# Editing an antibody against an I36 peptidase inhibitor

The target was a family I36 peptidase inhibitor from Actinomycetes.

Target sequence: MASLAIPACASGWLCLWEDANGGGRRLIFQSEGWQSLVPYGFERKTSSWRNNQPCSDAAILGDGAGGVLNLGDCAYGASMGSWDNRAVDVGA

Starting antibody Fv (heavy chain H:, light chain L:, each numbered sequentially): VH: EVQLVESGGGLVQPGGSLRLSCAASGFTIKNYNMNWVRQAPGKGLEWVANIRFFGDRTYYVDSVRGRFTISRDNAKNSLYLQMNSLRAEDTAVYYCARDEKRKKKDYGFYIGYWGQGTLVTVSS VL: DIQMTQSPSTLSASVGDRVTITCRASQSIHSNLAWYQQKPRKAPKLLIYKASSLQSGVPSRFSGSGSGTEFTLTISSLQPDDFATYYCQQDYITPQTFGGGTKVEIK

This is the structural model for those sequences.
Amino acid sequence: MASLAIPACASGWLCLWEDANGGGRRLIFQSEGWQSLVPYGFERKTSSWRNNQPCSDAAILGDGAGGVLNLGDCAYGASMGSWDNRAVDVGA
Amino acid sequence: EVQLVESGGGLVQPGGSLRLSCAASGFTIKNYNMNWVRQAPGKGLEWVANIRFFGDRTYYVDSVRGRFTISRDNAKNSLYLQMNSLRAEDTAVYYCARDEKRKKKDYGFYIGYWGQGTLVTVSS
Amino acid sequence: DIQMTQSPSTLSASVGDRVTITCRASQSIHSNLAWYQQKPRKAPKLLIYKASSLQSGVPSRFSGSGSGTEFTLTISSLQPDDFATYYCQQDYITPQTFGGGTKVEIK
């Protein structure tokens, strides 16, 4: 059973996980600007996220086809619904 | 001051085409995500299309996908909507709209500036 | 797509009344919600972003609250300039869908 606790993500970072509820491999991002997830082997693998950047800093995921998911500041997405395993790039 | 001025609306028969233009001033269009939003007479707002400044990626509502094309010309500081295969349900006022940009980030999806709109009527 | 349900569709009120408009999302959108005001034959105007942040130049009698799936726009003391139609919009996932609108009319 997946944990219900908010998974660890260091202050100032955006965290993406391969599995729901902060499970599996984790990537972390701090730099501004769009980046491809391909070099990290994470294209179409993100299933949960936590945006622990300052609470005025949104982040986004893109699907490569114009679709966007807005990762709200100071928020956690334990699952991603229609965006599960969809993201190919990230803007932190 | 930021201004968005739409043009190109008019009366057209079903199956026809129109090209809407939006002249932007007071900012550089290439640095912002741009939208078309429409409002049928007496109805609510419907988002239609978006072009993102990063990567020139586009997104369309399902009802117009394959028929409408959003584009921009950075040299003319202008946004366009090419509308083909028009249907009666496309009748609306079309607004050019700019997403609000938080500092230098591409992360605002709420609309800070709207044009006054241009009316498209699709009728036989 | 995220469905935005706005209520009431029409509201009659007098100058000075406290007015509350509700917007409900079909799934959590966290605080990714904006409110717009639209007067007849005019373009919409942004009032509130991020559920509760007041846009520059908007009177302080407007306020927004809520997170997750339930949101409210409140006008603390309705003024003659506030008779208009109000729309919520989620900005969490493309397409950024709007609520159906709430028309605030003179009682």

All structures and binding effects here were computed, not measured.

## The heavy-chain loops and CDR-L3

The first candidate changed H:Tyr59 to Asp and L:Ile93 to Leu. The tyrosine had lain against target Gly66 and Gly67, the isoleucine against Leu69 and Trp83. This sequence was predicted to bind much more loosely than the reference, initially the starting design. No reliable pose emerged, but aspartate would probably cover that exposed backbone poorly.

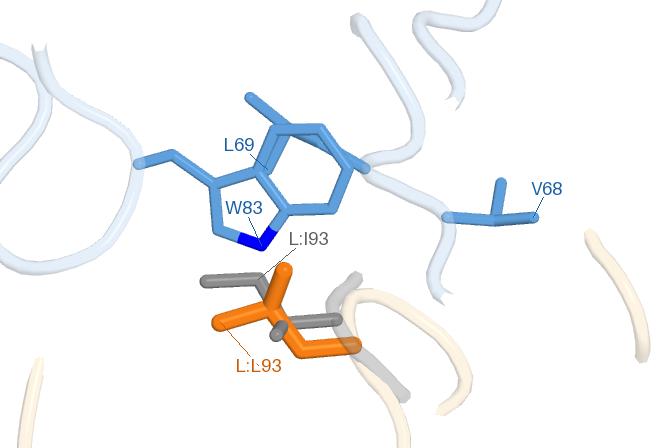
L:Ile93 to Leu, overlaid on the earlier pose near Leu69 and Trp83, with the old side chain gray, the new orange and target residues blue. Here and below, any dashes link polar atoms that lie close in one sampled model; the discussion ignores those that don't recur across predictions.

Next came H:Thr58 to Phe and H:Tyr107 to Phe. The threonine had grazed target Ala65 and Gly66; the tyrosine had contacted Ala58, Ile60, Gly91 and Ala92, hydrogen-bonding to Ala92's backbone. Predicted affinity was lower, and the pose uncertain. Phenylalanine lacks tyrosine's hydroxyl, though either edit could have been responsible.

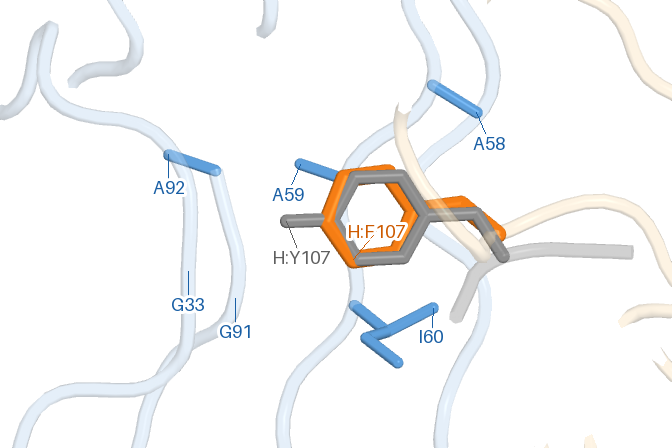
H:Tyr107 to Phe beside target Ala58, Ile60 and Ala92.

H:Phe109 had rested on target Val68 and Asn70. After changing H:Phe109 to Leu, the binder was expected to hold on about as tightly as the reference, which stayed. Leucine kept those contacts, suggesting that nonpolar bulk sufficed without a ring.

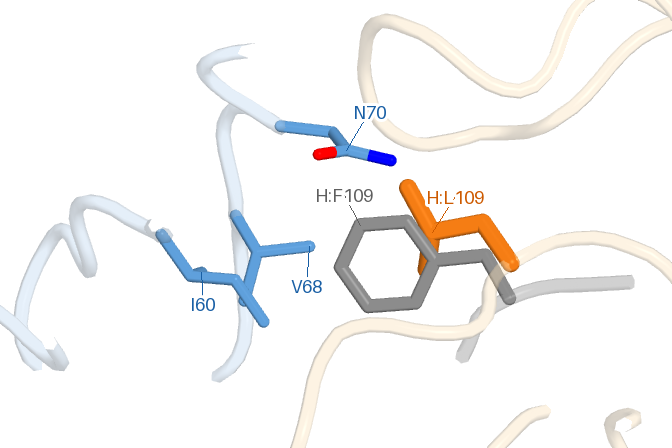
H:Phe109 to Leu beside target Val68 and Asn70.

Another candidate changed only H:Tyr107 to Lys, replacing the ring against target Ala58 and Ile60. According to the model, this likely diminished binding greatly. The pose was unresolved, but a flexible, charged side chain plausibly suited this nonpolar patch badly.

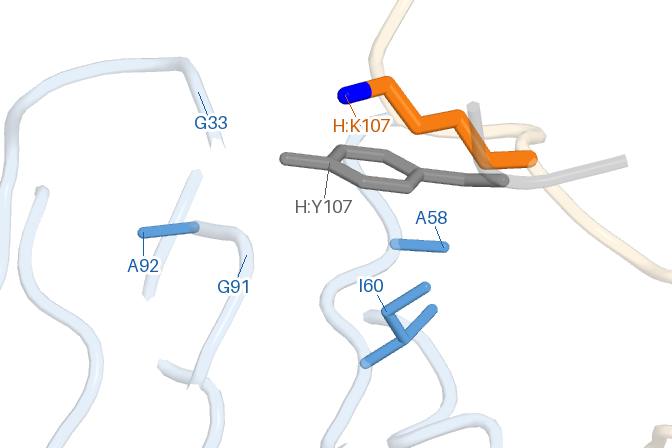
H:Tyr107 to Lys, overlaid on the earlier pose near target Ile60 and Ala92.

## Around the target's Val68 to Asn70 strand

L:Ile93 to Leu, beside target Leu69 and Trp83, was then paired with L:Thr94 to Leu. The threonine had touched Val68 and hydrogen-bonded to its backbone. The complex was likely far looser than the reference's, with no dependable pose. Losing threonine's hydroxyl may have contributed.

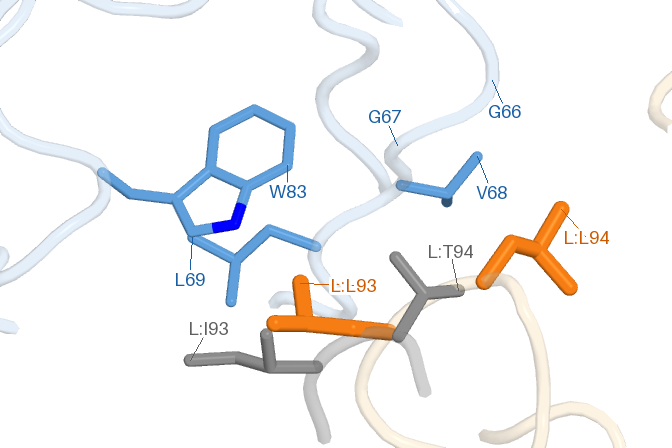
L:Ile93 to Leu and L:Thr94 to Leu near target Val68, Leu69 and Trp83.

H:Tyr107 to Phe, at the target's Ala92 backbone, returned with L:Tyr92 to Ile. L:Tyr92 had leaned on Leu69 and Asn70, pairing backbones with Asn70. This sequence was predicted to bind far more loosely and could not be placed confidently. Branched isoleucine may have fitted poorly, compounding the lost hydroxyl at H:107.

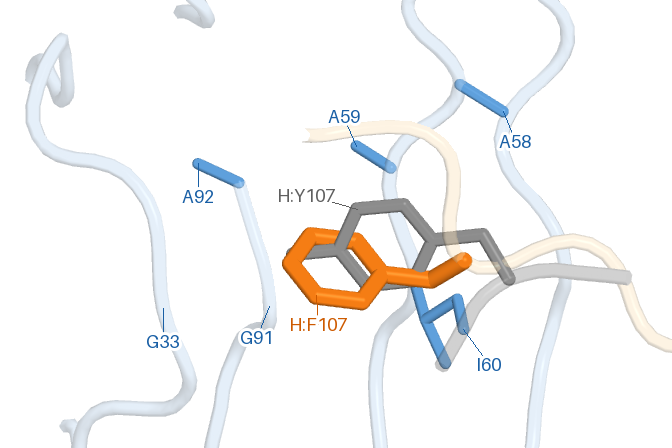
H:Tyr107 to Phe near target Gly33, Ile60 and Ala92.

The next candidate combined H:Tyr59 to Val, over target Gly66 and Gly67, with H:Arg102 to Gly, where arginine had touched Ser56. Computed affinity was much lower, without a trustworthy pose. Both edits removed bulk, and glycine may also have made CDR-H3 floppier.

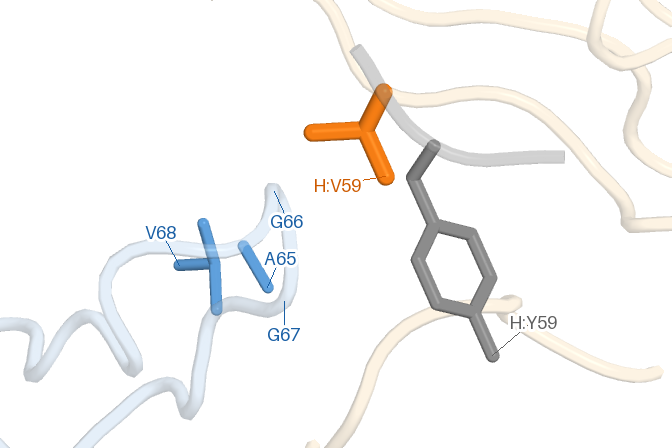
H:Tyr59 to Val beside target Gly66 and Gly67.

H:Lys105 to Leu came with H:Phe109 to Val. The lysine had touched target Glu32 and formed a salt bridge with Asp57; the phenylalanine had covered Val68 and Asn70. Afterwards, the binder was expected to hold on far more loosely, its placement uncertain. Leucine could not pair with an acid, and valine may have been too short.

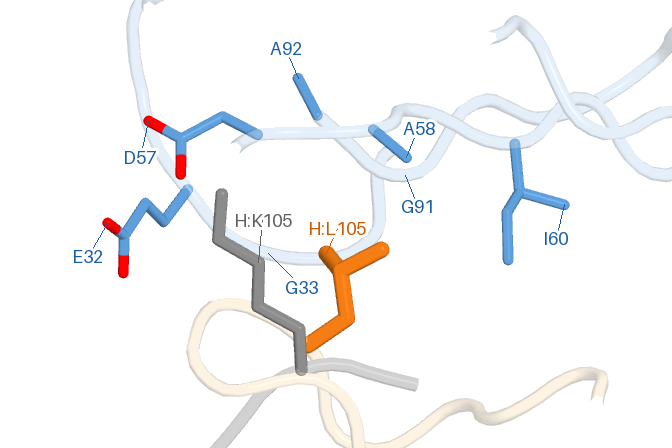
H:Lys105 to Leu near target Glu32 and Asp57.

Then came L:Ile93 to Met alone, at the contact with target Leu69 and Trp83. By the model's account, it likely enhanced binding greatly, and this candidate became the reference. Methionine touched the same residues, so its longer, unbranched side chain perhaps fitted them more snugly.

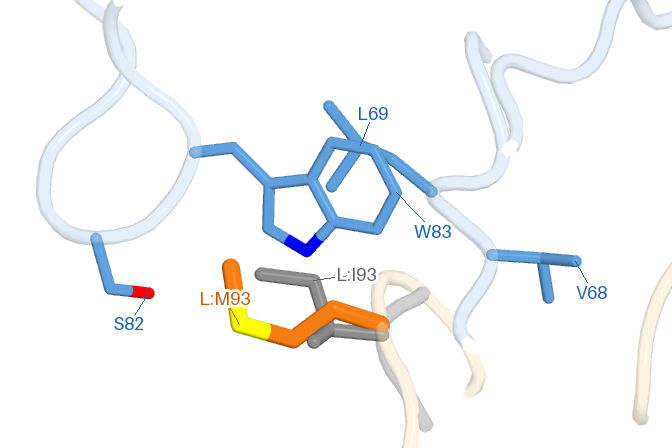
L:Ile93 to Met beside target Leu69 and Trp83.

H:Thr58 to Ser, on the fringe by target Ala65 and Gly66, accompanied L:Met93 to Leu, against Leu69 and Trp83. The complex was likely looser than the reference's. Leucine kept methionine's partners and serine brushed Gly66, but L:His30 lost contact with target Trp49. Branching at L:93 may have fitted less well, though serine's effect was not separated.

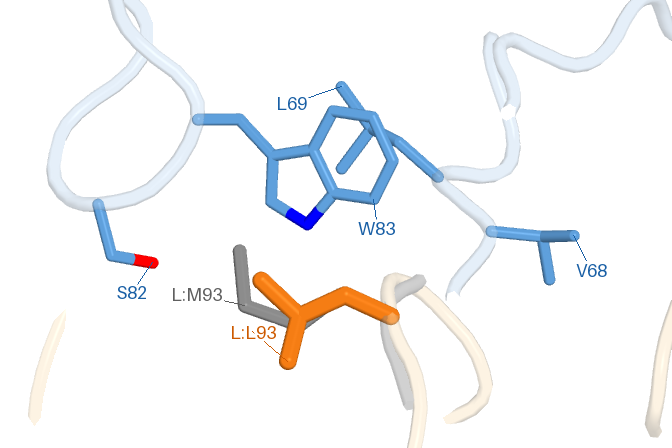
L:Met93 to Leu beside target Leu69 and Trp83.

## CDR-H2 and the light-chain contacts with Asn70

The following candidate changed H:Phe54 to Tyr and L:Asn32 to Ser. The phenylalanine had rested on target Trp34, while the asparagine by now only skimmed Asn70 and Gly72. This sequence was predicted to bind more tightly and became the reference. Tyrosine stayed on Trp34 and serine grazed Asn70, so the contacts did not explain the gain.

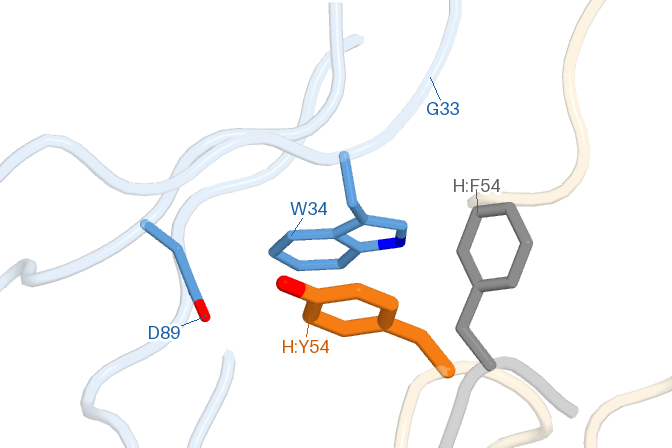
H:Phe54 to Tyr near target Trp34 and Asp89.

H:Arg52 to Glu reversed the charge of a residue lying against target Val68. Predicted affinity was far lower. Glutamate only brushed Trp34 and Ile60, while H:Tyr54 left Trp34 and H:Tyr59 moved from the glycines to Val68. Arginine's reach and charge probably helped position the loop.

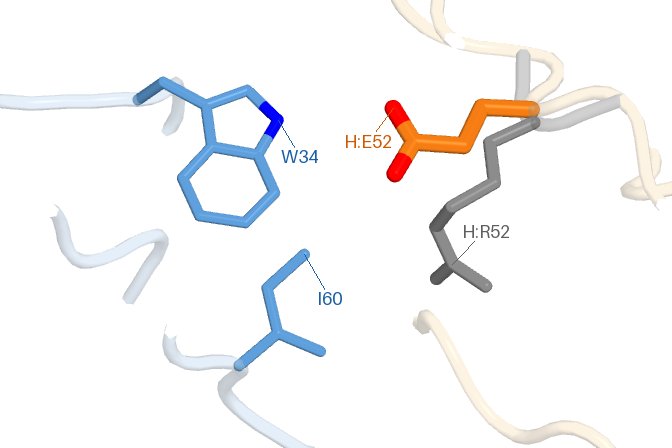
H:Arg52 to Glu near target Trp34 and Ile60, with the old binder overlaid on the new pose.

H:Tyr59 to Val, over target Gly66 and Gly67, reappeared with L:Asp91 to Ile, at a backbone hydrogen bond to Asn70. With these edits, the binder was expected to hold on much more loosely. That bond survived, but valine reached only Gly66 and the pose shifted, separating H:Arg52 from Val68 and H:Tyr54 from Trp34. Either edit could have unsettled the fit.

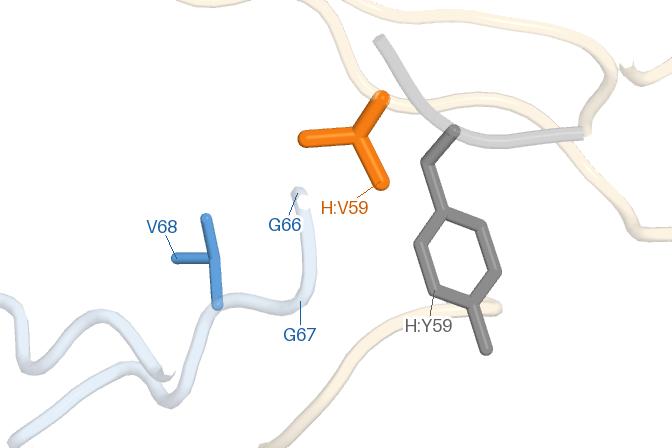
H:Tyr59 to Val near target Gly66, Gly67 and Val68.

## CDR-H3 and the neighbouring CDR-H2

H:Arg102 to Leu and H:Gly108 to Tyr changed residues with no consistent target contact in the reference. The model indicated that the pair likely enhanced binding, and both were carried forward. Leucine stayed clear of the target, while tyrosine met Ala58 and hydrogen-bonded to Asp73. H:Tyr54 also gained a hydrogen bond to Asp89. Filling unused space with tyrosine was a plausible cause, though it was never tested alone.

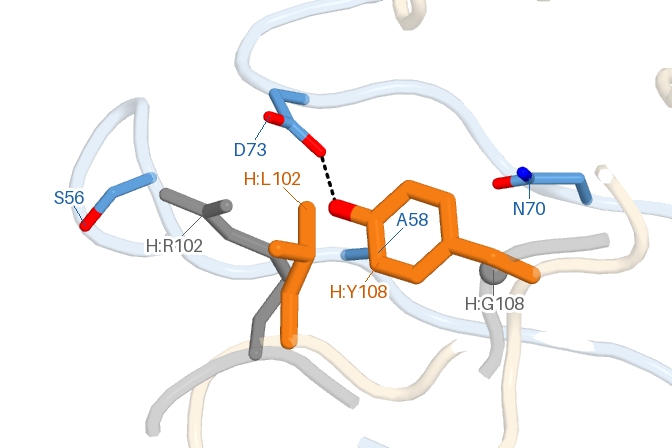
H:Gly108 to Tyr and H:Arg102 to Leu near target Ser56, Ala58 and Asp73.

H:Tyr54 to Gly was combined with H:Tyr107 to Val. The former tyrosine had engaged target Trp34 and Asp89; the latter had spanned Trp34, Ala58 to Ile60, Gly91 and Ala92, bonding to the Gly33 and Ala92 backbones. The complex was likely much looser. Glycine made no lasting contact, valine kept only Ala58 to Ile60, and H:Asp106 lost its hydrogen bond to Trp34. Small residues apparently could not replace the rings.

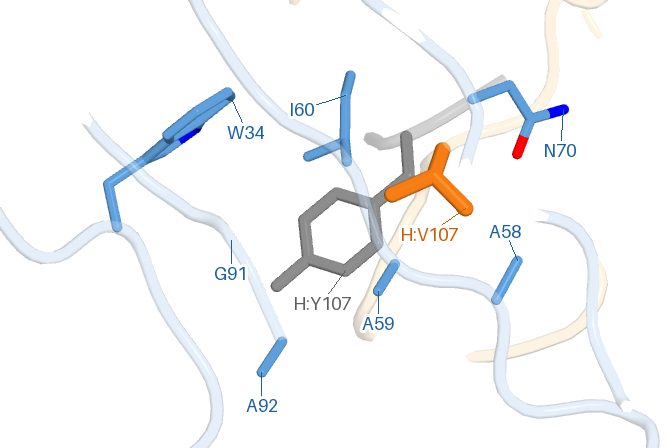
H:Tyr107 to Val near target Trp34, Ile60 and Ala92.

H:Arg57 to Tyr replaced a residue that had touched target Gly64 and Gly66 and formed a salt bridge with Asp89. This sequence was predicted to bind far more loosely. Tyrosine retained the glycine contacts, but the salt bridge and H:Tyr54's hydrogen bond to Asp89 disappeared, suggesting that the positive charge mattered.

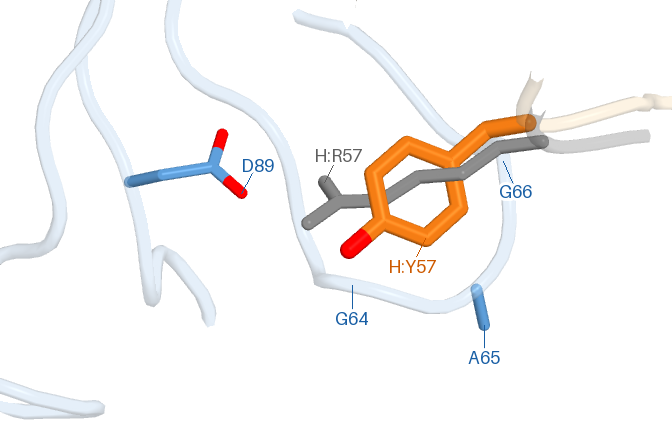
H:Arg57 to Tyr near target Gly64, Gly66 and Asp89.

H:Tyr59 to Phe, on target Gly66 and Gly67, came with L:Ser32 to Arg, at a glancing contact with Asn70. Computed affinity was much lower. Phenylalanine kept the glycines and arginine pressed against Asn70, yet H:Tyr54 lost Asp89 and H:Arg57 lost Gly64. The missing hydroxyl or the added bulk may have disturbed CDR-H2's fit.

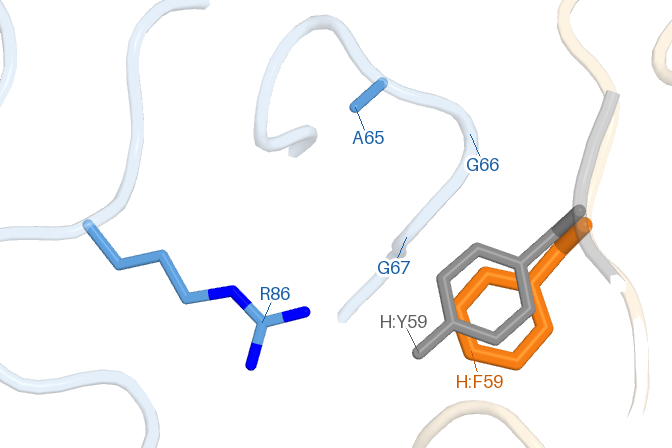
H:Tyr59 to Phe near target Gly66, Gly67 and Arg86.

H:Arg52 to Leu, against target Val68, was paired with H:Tyr108 to Asn, where tyrosine had engaged Ala58 and Asp73. The binder was then expected to hold on far more loosely. Leucine merely grazed Gly66 and Val68, asparagine made no steady contact, and H:Tyr54's bond to Asp89 vanished. Both replacements were probably too short.

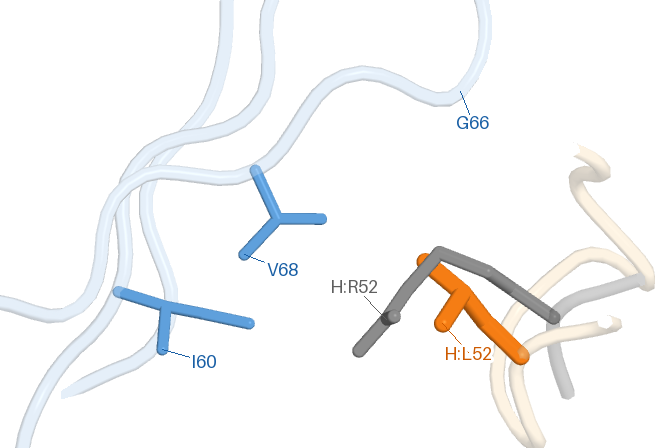
H:Arg52 to Leu near target Ile60, Gly66 and Val68.

## The whole interface

The best design carried L:Ile93 to Met, H:Phe54 to Tyr, L:Asn32 to Ser, H:Arg102 to Leu and H:Gly108 to Tyr. It was predicted to bind far more tightly than the start, with a confidently modelled interface.

Final sequence: VH: EVQLVESGGGLVQPGGSLRLSCAASGFTIKNYNMNWVRQAPGKGLEWVANIRFYGDRTYYVDSVRGRFTISRDNAKNSLYLQMNSLRAEDTAVYYCARDEKLKKKDYYFYIGYWGQGTLVTVSS VL: DIQMTQSPSTLSASVGDRVTITCRASQSIHSSLAWYQQKPRKAPKLLIYKASSLQSGVPSRFSGSGSGTEFTLTISSLQPDDFATYYCQQDYMTPQTFGGGTKVEIK

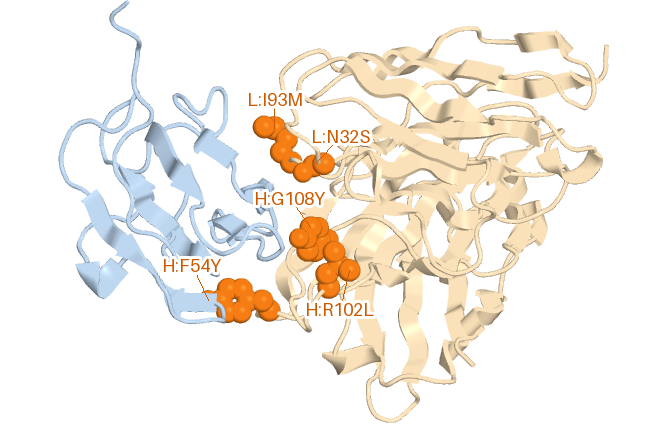
The final complex, with the target pale blue, the binder pale orange and changed side chains as orange spheres.

The predictions favored methionine at L:93 against target Leu69 and Trp83, with L:Tyr92 and L:Thr94 preserving the backbone pairing to Asn70 and Val68. They favored tyrosine at H:107, covering the Ile60 patch while bonding to backbone. Tyrosines at H:54 (Trp34, Asp89), H:59 (Gly66, Gly67) and H:108 (Ala58, Asp73) were also favored, though only through combined edits. H:109 accepted phenylalanine or leucine.

Around these sites, the predictions favored arginine at H:52 beside Val68, and positive side chains facing the target's acids: H:Arg57 at Asp89, H:Lys105 at Asp57 and the unedited L:Lys50 at Asp73. They argued against shrinking the interface tyrosines, putting lysine at H:107, or removing or reversing the CDR-H2 arginines' charge.